Scientist: The target is a putative beta-lactamase-inhibitor-like PepSY-like domain-containing protein from Flavihumibacter, with this sequence: MRSAIIAILFLSFVSLPKEGWAQIRKIPAVVTDAFKYKYRNAESVEWKDKLTHYVVYFQMNNDRYEAGFKNDGTWISSQKDITEDDVPDAVEEGLSKSKYADWEIDSYYQLIYPDDHLEYRLLVRKSDLNKRDLIFASNGRLLKDKLTL

The starting design is a 73-residue minibinder: MIYLFDYARKKDPKAYYRFSFKFTRLKIRINRIRESGKGYSDEDIDYIIRKLNELRELVPEREFYLALIILLA

A model of the two together, with the target as the first chain:
């Protein structure tokens, strides 16, 4: 019994000495199962532990996604990388009516929520020191306007 | 520049705001290419042609040619 306990602890110790790289926490099965159920055809899967939840980066049909899951496997939301051409007409109108009409747009995202509504996130820049993270409703109403660091 | 397109804006405001969005993206893209000094790639040419076709559909012909003049300046 004592020798078996020491061997188990030794194997666990050998498995644990990598503290410098051991920020890889095991992803709970309930989370990975929820992800696989929701995104059956996902490829290039990479997980990040955000302590309060998990984020997964993946591709599906050549589109890049990220999705958030709570520790209990509950899906929080997803973000899809989109292009300028994928932006709804109402969101184009909303931006053009805003004070950001003349700003550069660095990135376009579609936000997907559990209640099936969509939002559109645009990263806009006037200069390297003046960047905003904008979120539009599908009807073009500006919902959020935050600094981008 | 806003006053140059007042007729289009009053005639069809929704089309005008979509035009304004696309025109601004195209203008910024062209300015970036010019500032890079690298010339226009096939991808750049395809993008520009596609955007010009979209702009043509959103405003009357006069405003479309005014937009072309601005882009060439």
């Amino acid at each position: 019994m004592r020798s078996a306990i020491i061997a188990i602890l030794f194997l666990s110790f050998v498995s644990l000495p990598k503290e410098g790289w051991a920020q890889i926490r095991k992803i709970p099965a309930v989370v990975t199962d929820a992800f696989k159920y929701k995104y059956r055809n996902a490829e290039s899967v990479e997980w990040k532990d955000k302590l309060t939840h998990y984020v997964v980066y993946f591709q599906m049909n050549n589109d890049r996604y990220e999705a958030g899951f709570k520790n209990d496997g509950t899906w929080i939301s997803s973000q899809k990388d989109i292009t300028e051409d994928d932006v709804p007409d109402a969101v184009e109108e909303g931006l053009s009516k805003s004070k950001y009409a003349d700003w550069e747009i660095d990135s376009y995202y579609q936000l997907i929520y559990p209640d099936d509504h969509l939002e559109y996130r645009l990263l806009v820049r006037k200069s390297d020191l003046n960047k905003r993270d904008l979120i539009f409703a599908s009807n073009g109403r500006l919902l959020k306007d935050k600094l981008t660091l | 520049m806003i006053y140059l397109f007042d007729y289009a804006r009053k005639k069809d405001p929704k089309a005008y705001y979509r035009f304004s969005f696309k025109f601004t993206r195209l203008k910024i893209r062209i300015n970036r290419i010019r500032e890079s000094g690298k010339g226009y790639s096939d991808e750049d040419i395809d993008y520009i042609i596609r955007k010009l076709n979209e702009l043509r559909e959103l405003v009357p012909e006069r405003e479309f040619y005014l937009a072309l003049i601005i882009l060439l300046a």

How does it sit?

Colleague: Its second helix lies across an acidic patch. Binder Tyr17 rests on target Glu93, Ser96 and Lys97, while binder Phe21 reaches target Leu95 and Ile105. From the third helix, Tyr47, Arg50 and Lys51 meet target Glu84 and Asp85. All structures and outcomes here are computed, not measured.

Scientist: Does the first trial, Ser20Leu with Ile28Leu, raise, lower or preserve binding?

Colleague: It is predicted to raise it, making this the running best. On the second helix, Leu20 settles against target Ser96, which serine only grazes, and Leu28 keeps isoleucine's contact with target Glu104. Binder Arg18 also gains target Glu93. Fuller packing may explain the gain, though neither replacement is tested alone.

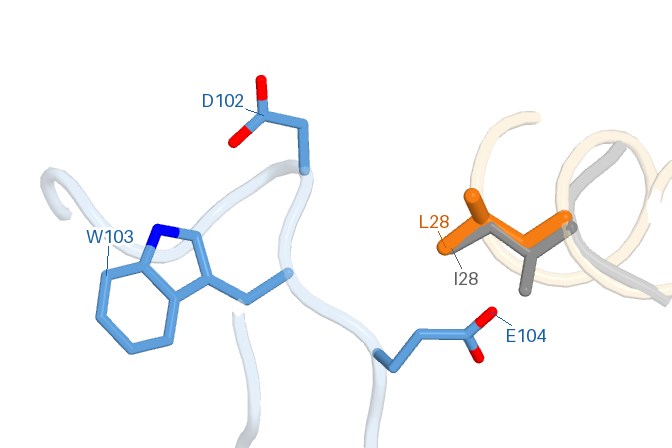
Ile28Leu, with the old side chain gray, the new one orange, and target Asp102, Trp103 and Glu104 blue. Each close-up shows one of several predicted models, with close polar atoms joined by dashes; the description keeps to bonds found in a majority of the models.

Scientist: Would Lys22Asn with Arg32Gln bind more weakly than the running best, or more strongly?

Colleague: Far more weakly, the prediction says. Binder Lys22 and Arg32 form salt bridges from the second helix to target Glu92 and Glu104, respectively. With neutral amides there, the binder cannot be placed reliably, plausibly because it loses attraction to the acidic surface.

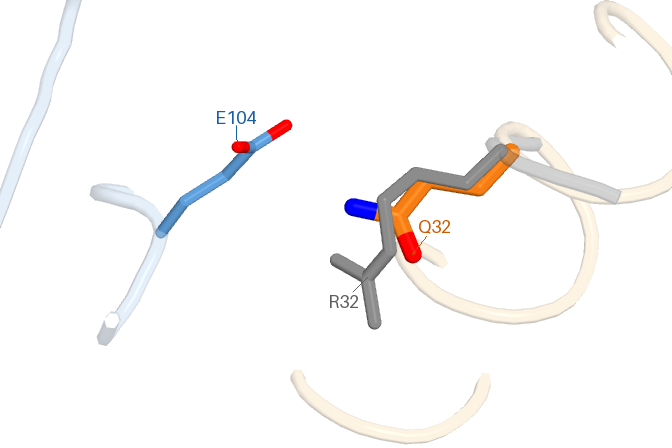
Arg32Gln beside target Glu104.

Scientist: Would Tyr17Gln with Leu28Phe be expected to raise or lower binding?

Colleague: Lower it sharply, most likely. Glutamine removes the ring lying on target Glu93, Ser96 and Lys97, while phenylalanine adds bulk by target Glu104. No dependable complex emerges, and this trial alone cannot separate the two effects.

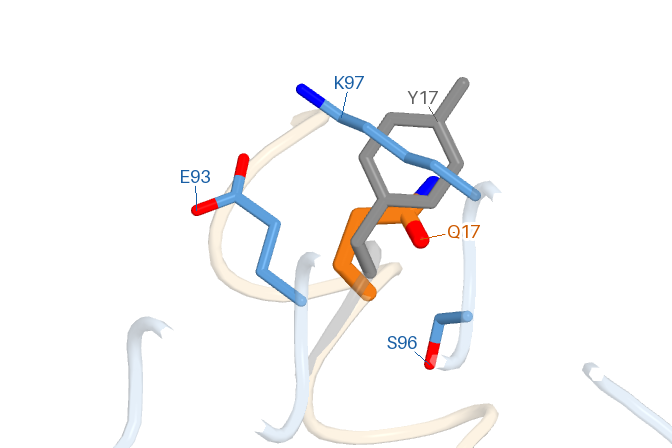
Tyr17Gln with target Glu93, Ser96 and Lys97.

Scientist: Should Phe21Tyr with Leu28Val go into the affinity-maturation round?

Colleague: No; predicted binding falls steeply. Binder Phe21 touches target Glu84, Glu92, Leu95 and Ile105, and a hydroxyl may be costly to bury in that partly hydrophobic spot. Valine also has less reach toward target Glu104. Both explanations are inferences, since the variant's placement is uncertain.

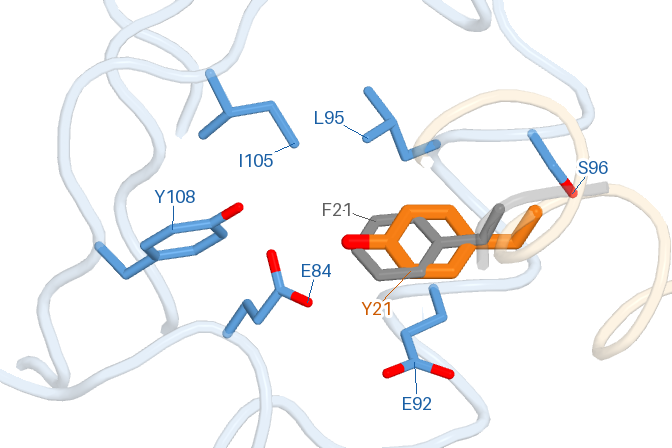
Phe21Tyr among target Glu84, Glu92, Leu95, Ser96, Ile105 and Tyr108.

Scientist: Does Leu28Phe alone raise, lower or preserve binding?

Colleague: It raises predicted binding and joins the running best. Leucine touches only target Glu104, whereas the ring spreads over Asp102, Trp103 and Glu104. That coverage apparently outweighs losses elsewhere: binder Phe21 and Arg32 stop packing against target Glu84 and Glu104, and binder Arg25 loses its hydrogen bond to target Ala101's backbone. This result also implicates Tyr17Gln in the earlier drop.

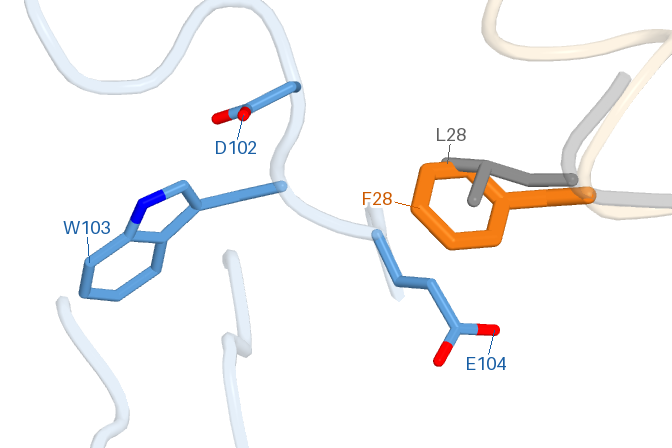
Leu28Phe beside target Asp102, Trp103 and Glu104.

Scientist: Would the Lys51Asn variant be a weaker or stronger binder than the running best?

Colleague: Weaker, by prediction. Binder Lys51 forms salt bridges with target Glu84 and Asp85, while the shorter, neutral asparagine only brushes Glu84. Binder Phe21 regains target Glu84, but that seems too little to offset the lost charge pairing.

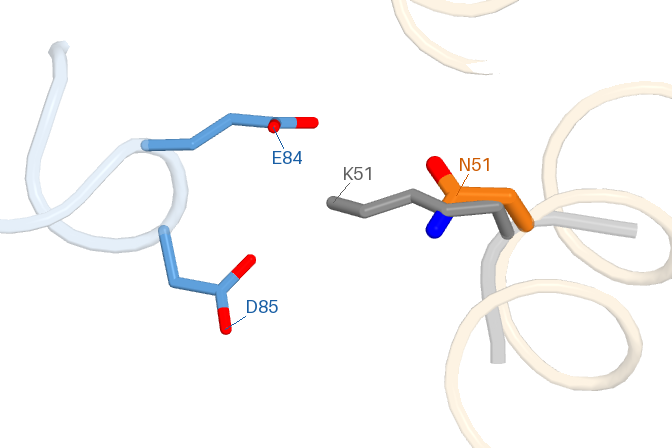
Lys51Asn with target Glu84 and Asp85.

Scientist: Relative to the running best, which way would Phe28Lys with Arg50Lys be expected to move binding?

Colleague: Far down, with no trustworthy bound arrangement. Lysine might seem suited to target Asp102 and Glu104, but it lacks the flat face that binder Phe28 lays along that stretch. Arg50Lys keeps the charge but gives up the forked group that pairs with target Asp85. Charge alone appears insufficient in at least one of these places.

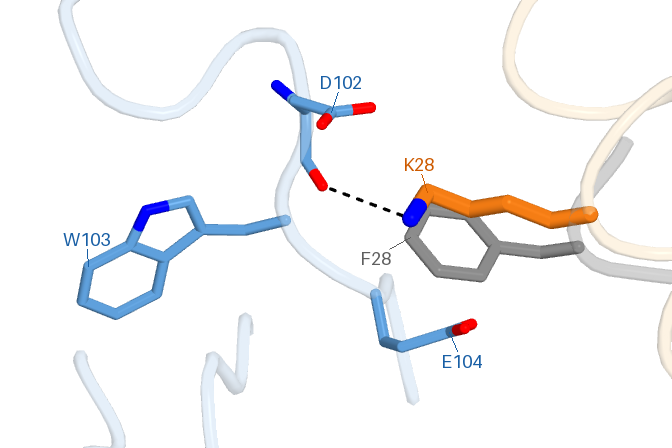
Phe28Lys near target Asp102, Trp103 and Glu104.

Scientist: Do Tyr17Lys and Phe28Ile belong in affinity maturation?

Colleague: No; together they are predicted to undermine binding severely. The second helix loses one ring from target Glu93, Ser96 and Lys97, and another from target Asp102 through Glu104. Reduced packing is a reasonable guess, but the new contacts cannot be read with confidence.

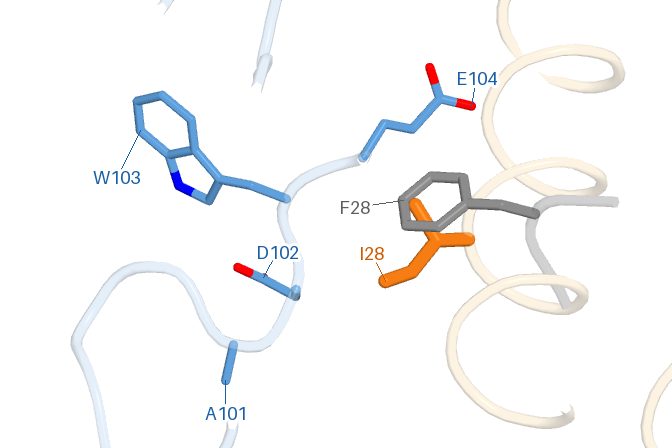
Phe28Ile with target Ala101, Asp102, Trp103 and Glu104.

Scientist: What does Arg18Met with Arg50His do to binding?

Colleague: It lowers computed binding greatly, leaving no convincing fit. Binder Arg18 lies against target Asp89 and Glu93 and bridges to Asp89, while binder Arg50 pairs with target Asp85. Methionine is neutral and histidine mostly so, which probably removes attraction from both helices at once.

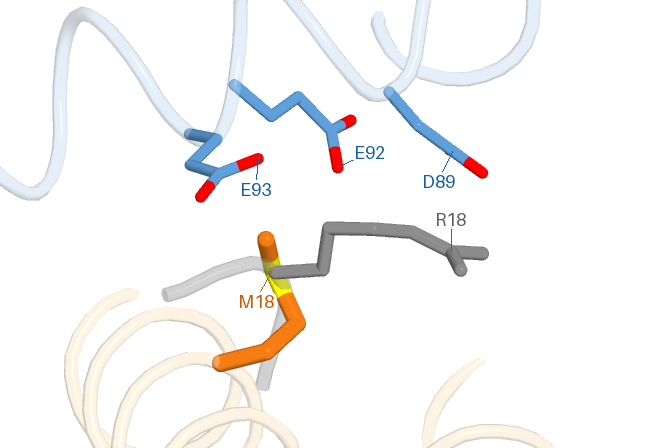
Arg18Met beside target Asp89, Glu92 and Glu93.

Scientist: Would Phe5Tyr with Phe28Ile bind more weakly or more strongly?

Colleague: Much more weakly, as modelled. Binder Ile28 retains target Glu104 but loses Asp102 and Trp103, although binder Phe21 and Arg25 recover target Glu84 and Ala101. Position 5, on the binder's first helix, makes no lasting target contact with either side chain. The missing ring is the visible suspect, but Phe5Tyr could also affect the fold.

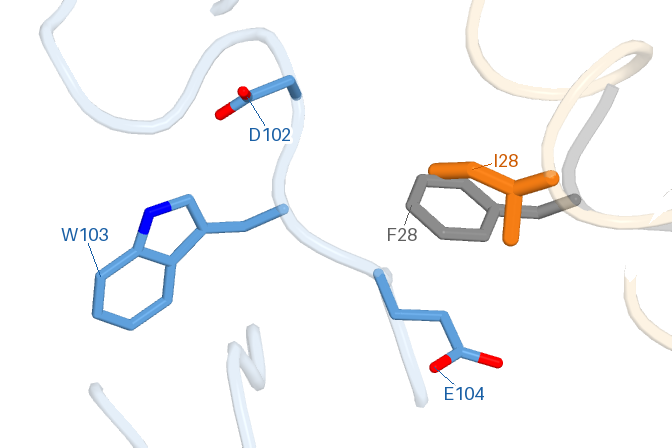
Phe28Ile beside target Asp102, Trp103 and Glu104.

Scientist: Would Thr24Ser be expected to raise or lower binding?

Colleague: Lower it, most likely. Midway along the second helix, threonine nestles against target Asp102. Serine hydrogen-bonds to it instead, but binder Leu20 loses target Ser96, and binder Arg32 comes near the similarly charged target Arg125. Threonine's methyl group may support a fit worth more than the new bond.

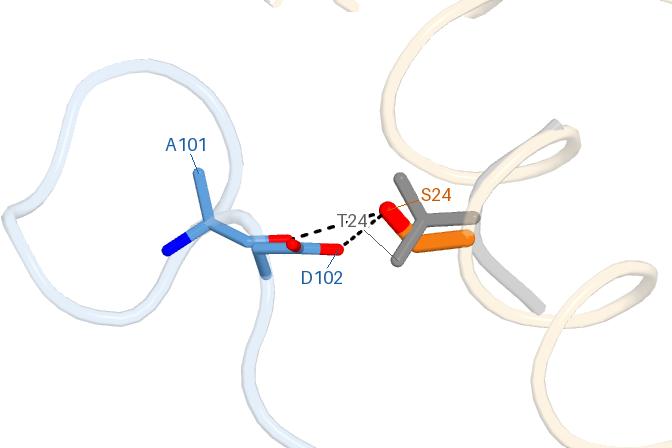
Thr24Ser with target Ala101 and Asp102.

Scientist: Should Phe21Ile go forward into affinity maturation?

Colleague: No; it is predicted to weaken binding drastically. The binder's ring fits against target Glu92, Leu95 and Ile105, and with isoleucine no reliable placement appears. Isoleucine is hydrophobic too, but shorter and branched near the backbone, so this spot probably needs phenylalanine's shape and reach.

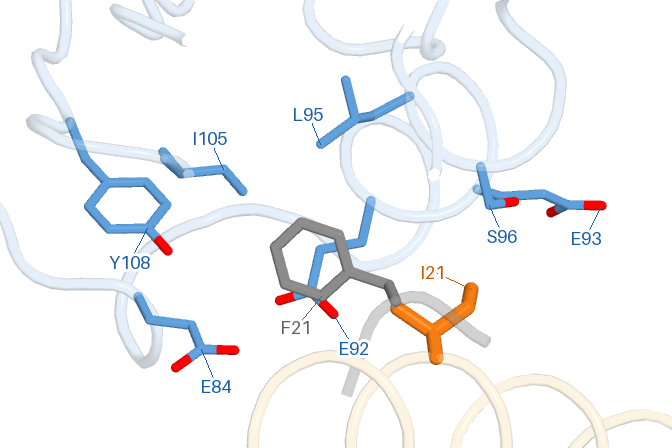
Phe21Ile amid target residues including Glu92, Leu95, Ser96 and Ile105.

Scientist: Does Leu55Ile with Phe64Tyr raise, lower or preserve binding?

Colleague: It raises modelled binding, and both replacements enter the running best. They sit on the binder's third and fourth helices, and neither position touches the target consistently, before or after. The contacts do not explain this gain.

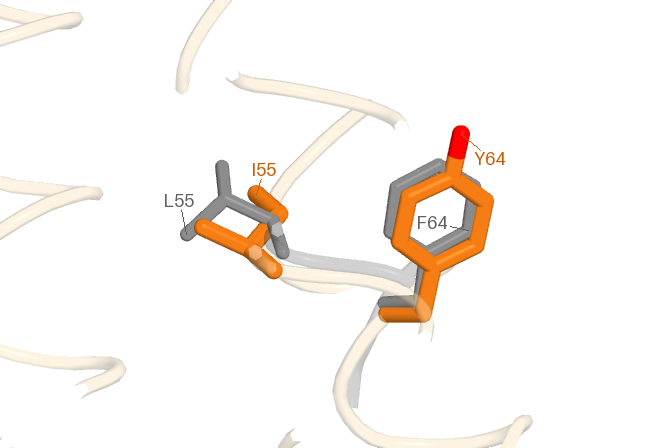
Leu55Ile and Phe64Tyr, with no target residue close enough to be drawn.

Scientist: Would Arg18His with Arg25Met be weaker or stronger than that running best?

Colleague: Far weaker, in the prediction. Binder His18 still touches target Asp89 and Glu93, but arginine's salt bridges to Asp89 and Glu92 disappear. Binder Met25 still touches target Glu84 and Ile105, but loses the hydrogen bond to Trp103's backbone. Binder Arg32 also approaches target Arg125. Because the packing survives, the polar interactions probably account for the difference.

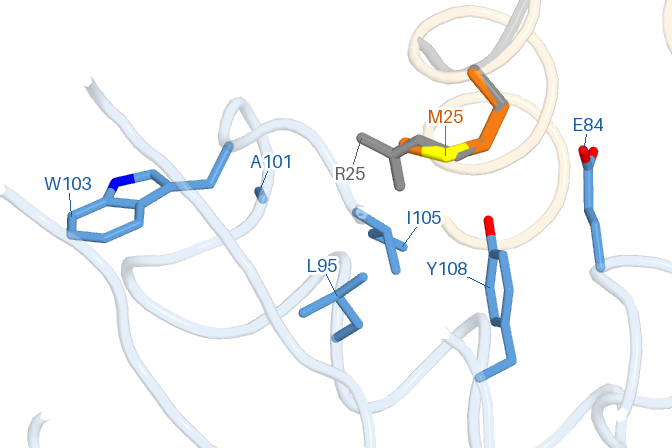
Arg25Met among target Glu84, Leu95, Ala101, Trp103, Ile105 and Tyr108.

Scientist: Relative to the running best, would Lys51Ile raise or lower binding?

Colleague: It is expected to lower it. Isoleucine hardly reaches target Glu84 and forfeits lysine's salt bridges to Glu84 and Asp85. Binder Arg25 loses target Glu84 as well. As with asparagine here, binder Glu54 no longer sits close to target Asp85, yet easing that repulsion apparently cannot repay the lost positive charge.

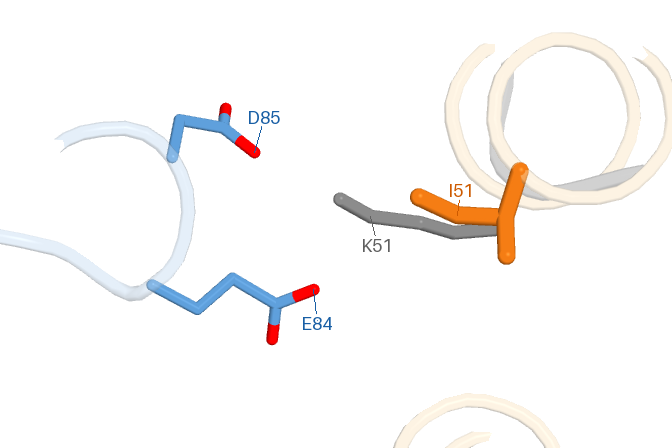
Lys51Ile beside target Glu84 and Asp85.

Scientist: Should Tyr17Arg with Phe28Ala go into the affinity-maturation round?

Colleague: No; computed binding drops heavily, and the binder shifts. Its Arg17 holds none of tyrosine's contacts, and its Ala28 keeps only target Glu104. Binder Arg18 leaves target Asp89 for Asp85, binder Lys22 bridges to target Glu84 and Asp85, and binder Lys14 loses target Glu93. The rings may help hold the helix in register on a surface offering many acidic partners.

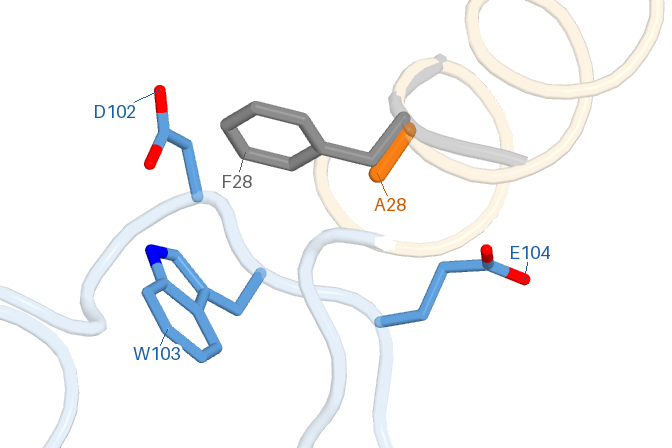
Phe28Ala, with the old binder laid onto the new pose, near target Asp102, Trp103 and Glu104.

Scientist: Which design is best overall?

Colleague: The one carrying Ser20Leu, Ile28Phe, Leu55Ile and Phe64Tyr. It has a confidently modelled interface and is predicted to bind far better than the start: MIYLFDYARKKDPKAYYRFLFKFTRLKFRINRIRESGKGYSDEDIDYIIRKLNEIRELVPEREYYLALIILLA

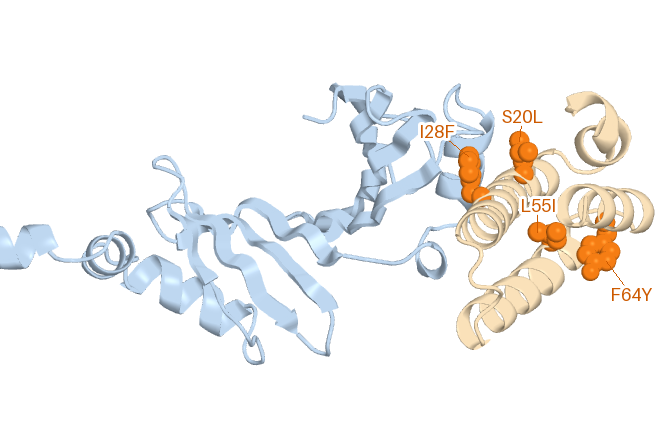
The final complex, with the target pale blue, the binder pale orange, and side chains that differ from the start as orange spheres.

Scientist: What does this target want from a binder?

Colleague: The predictions favor a helix with aromatic side chains along it: Tyr17 on target Glu93, Ser96 and Lys97, Phe21 against target Leu95 and Ile105, and Phe28 across target Asp102 through Glu104. Binder position 24 prefers threonine to serine beside target Asp102. Binder Leu20 adds packing at target Ser96, though, like binder Ile55 and Tyr64, it is supported only as part of a pair.

They also favor long, positive side chains around those rings. The clearest case is binder Lys51, facing target Glu84 and Asp85. Paired replacements suggest keeping binder Arg18, Lys22, Arg32 and Arg50 for the target's acids, and Arg25 for its backbone. Avoid removing the rings or neutralizing those charges, and be wary of trading close packing for a new hydrogen bond or salt bridge.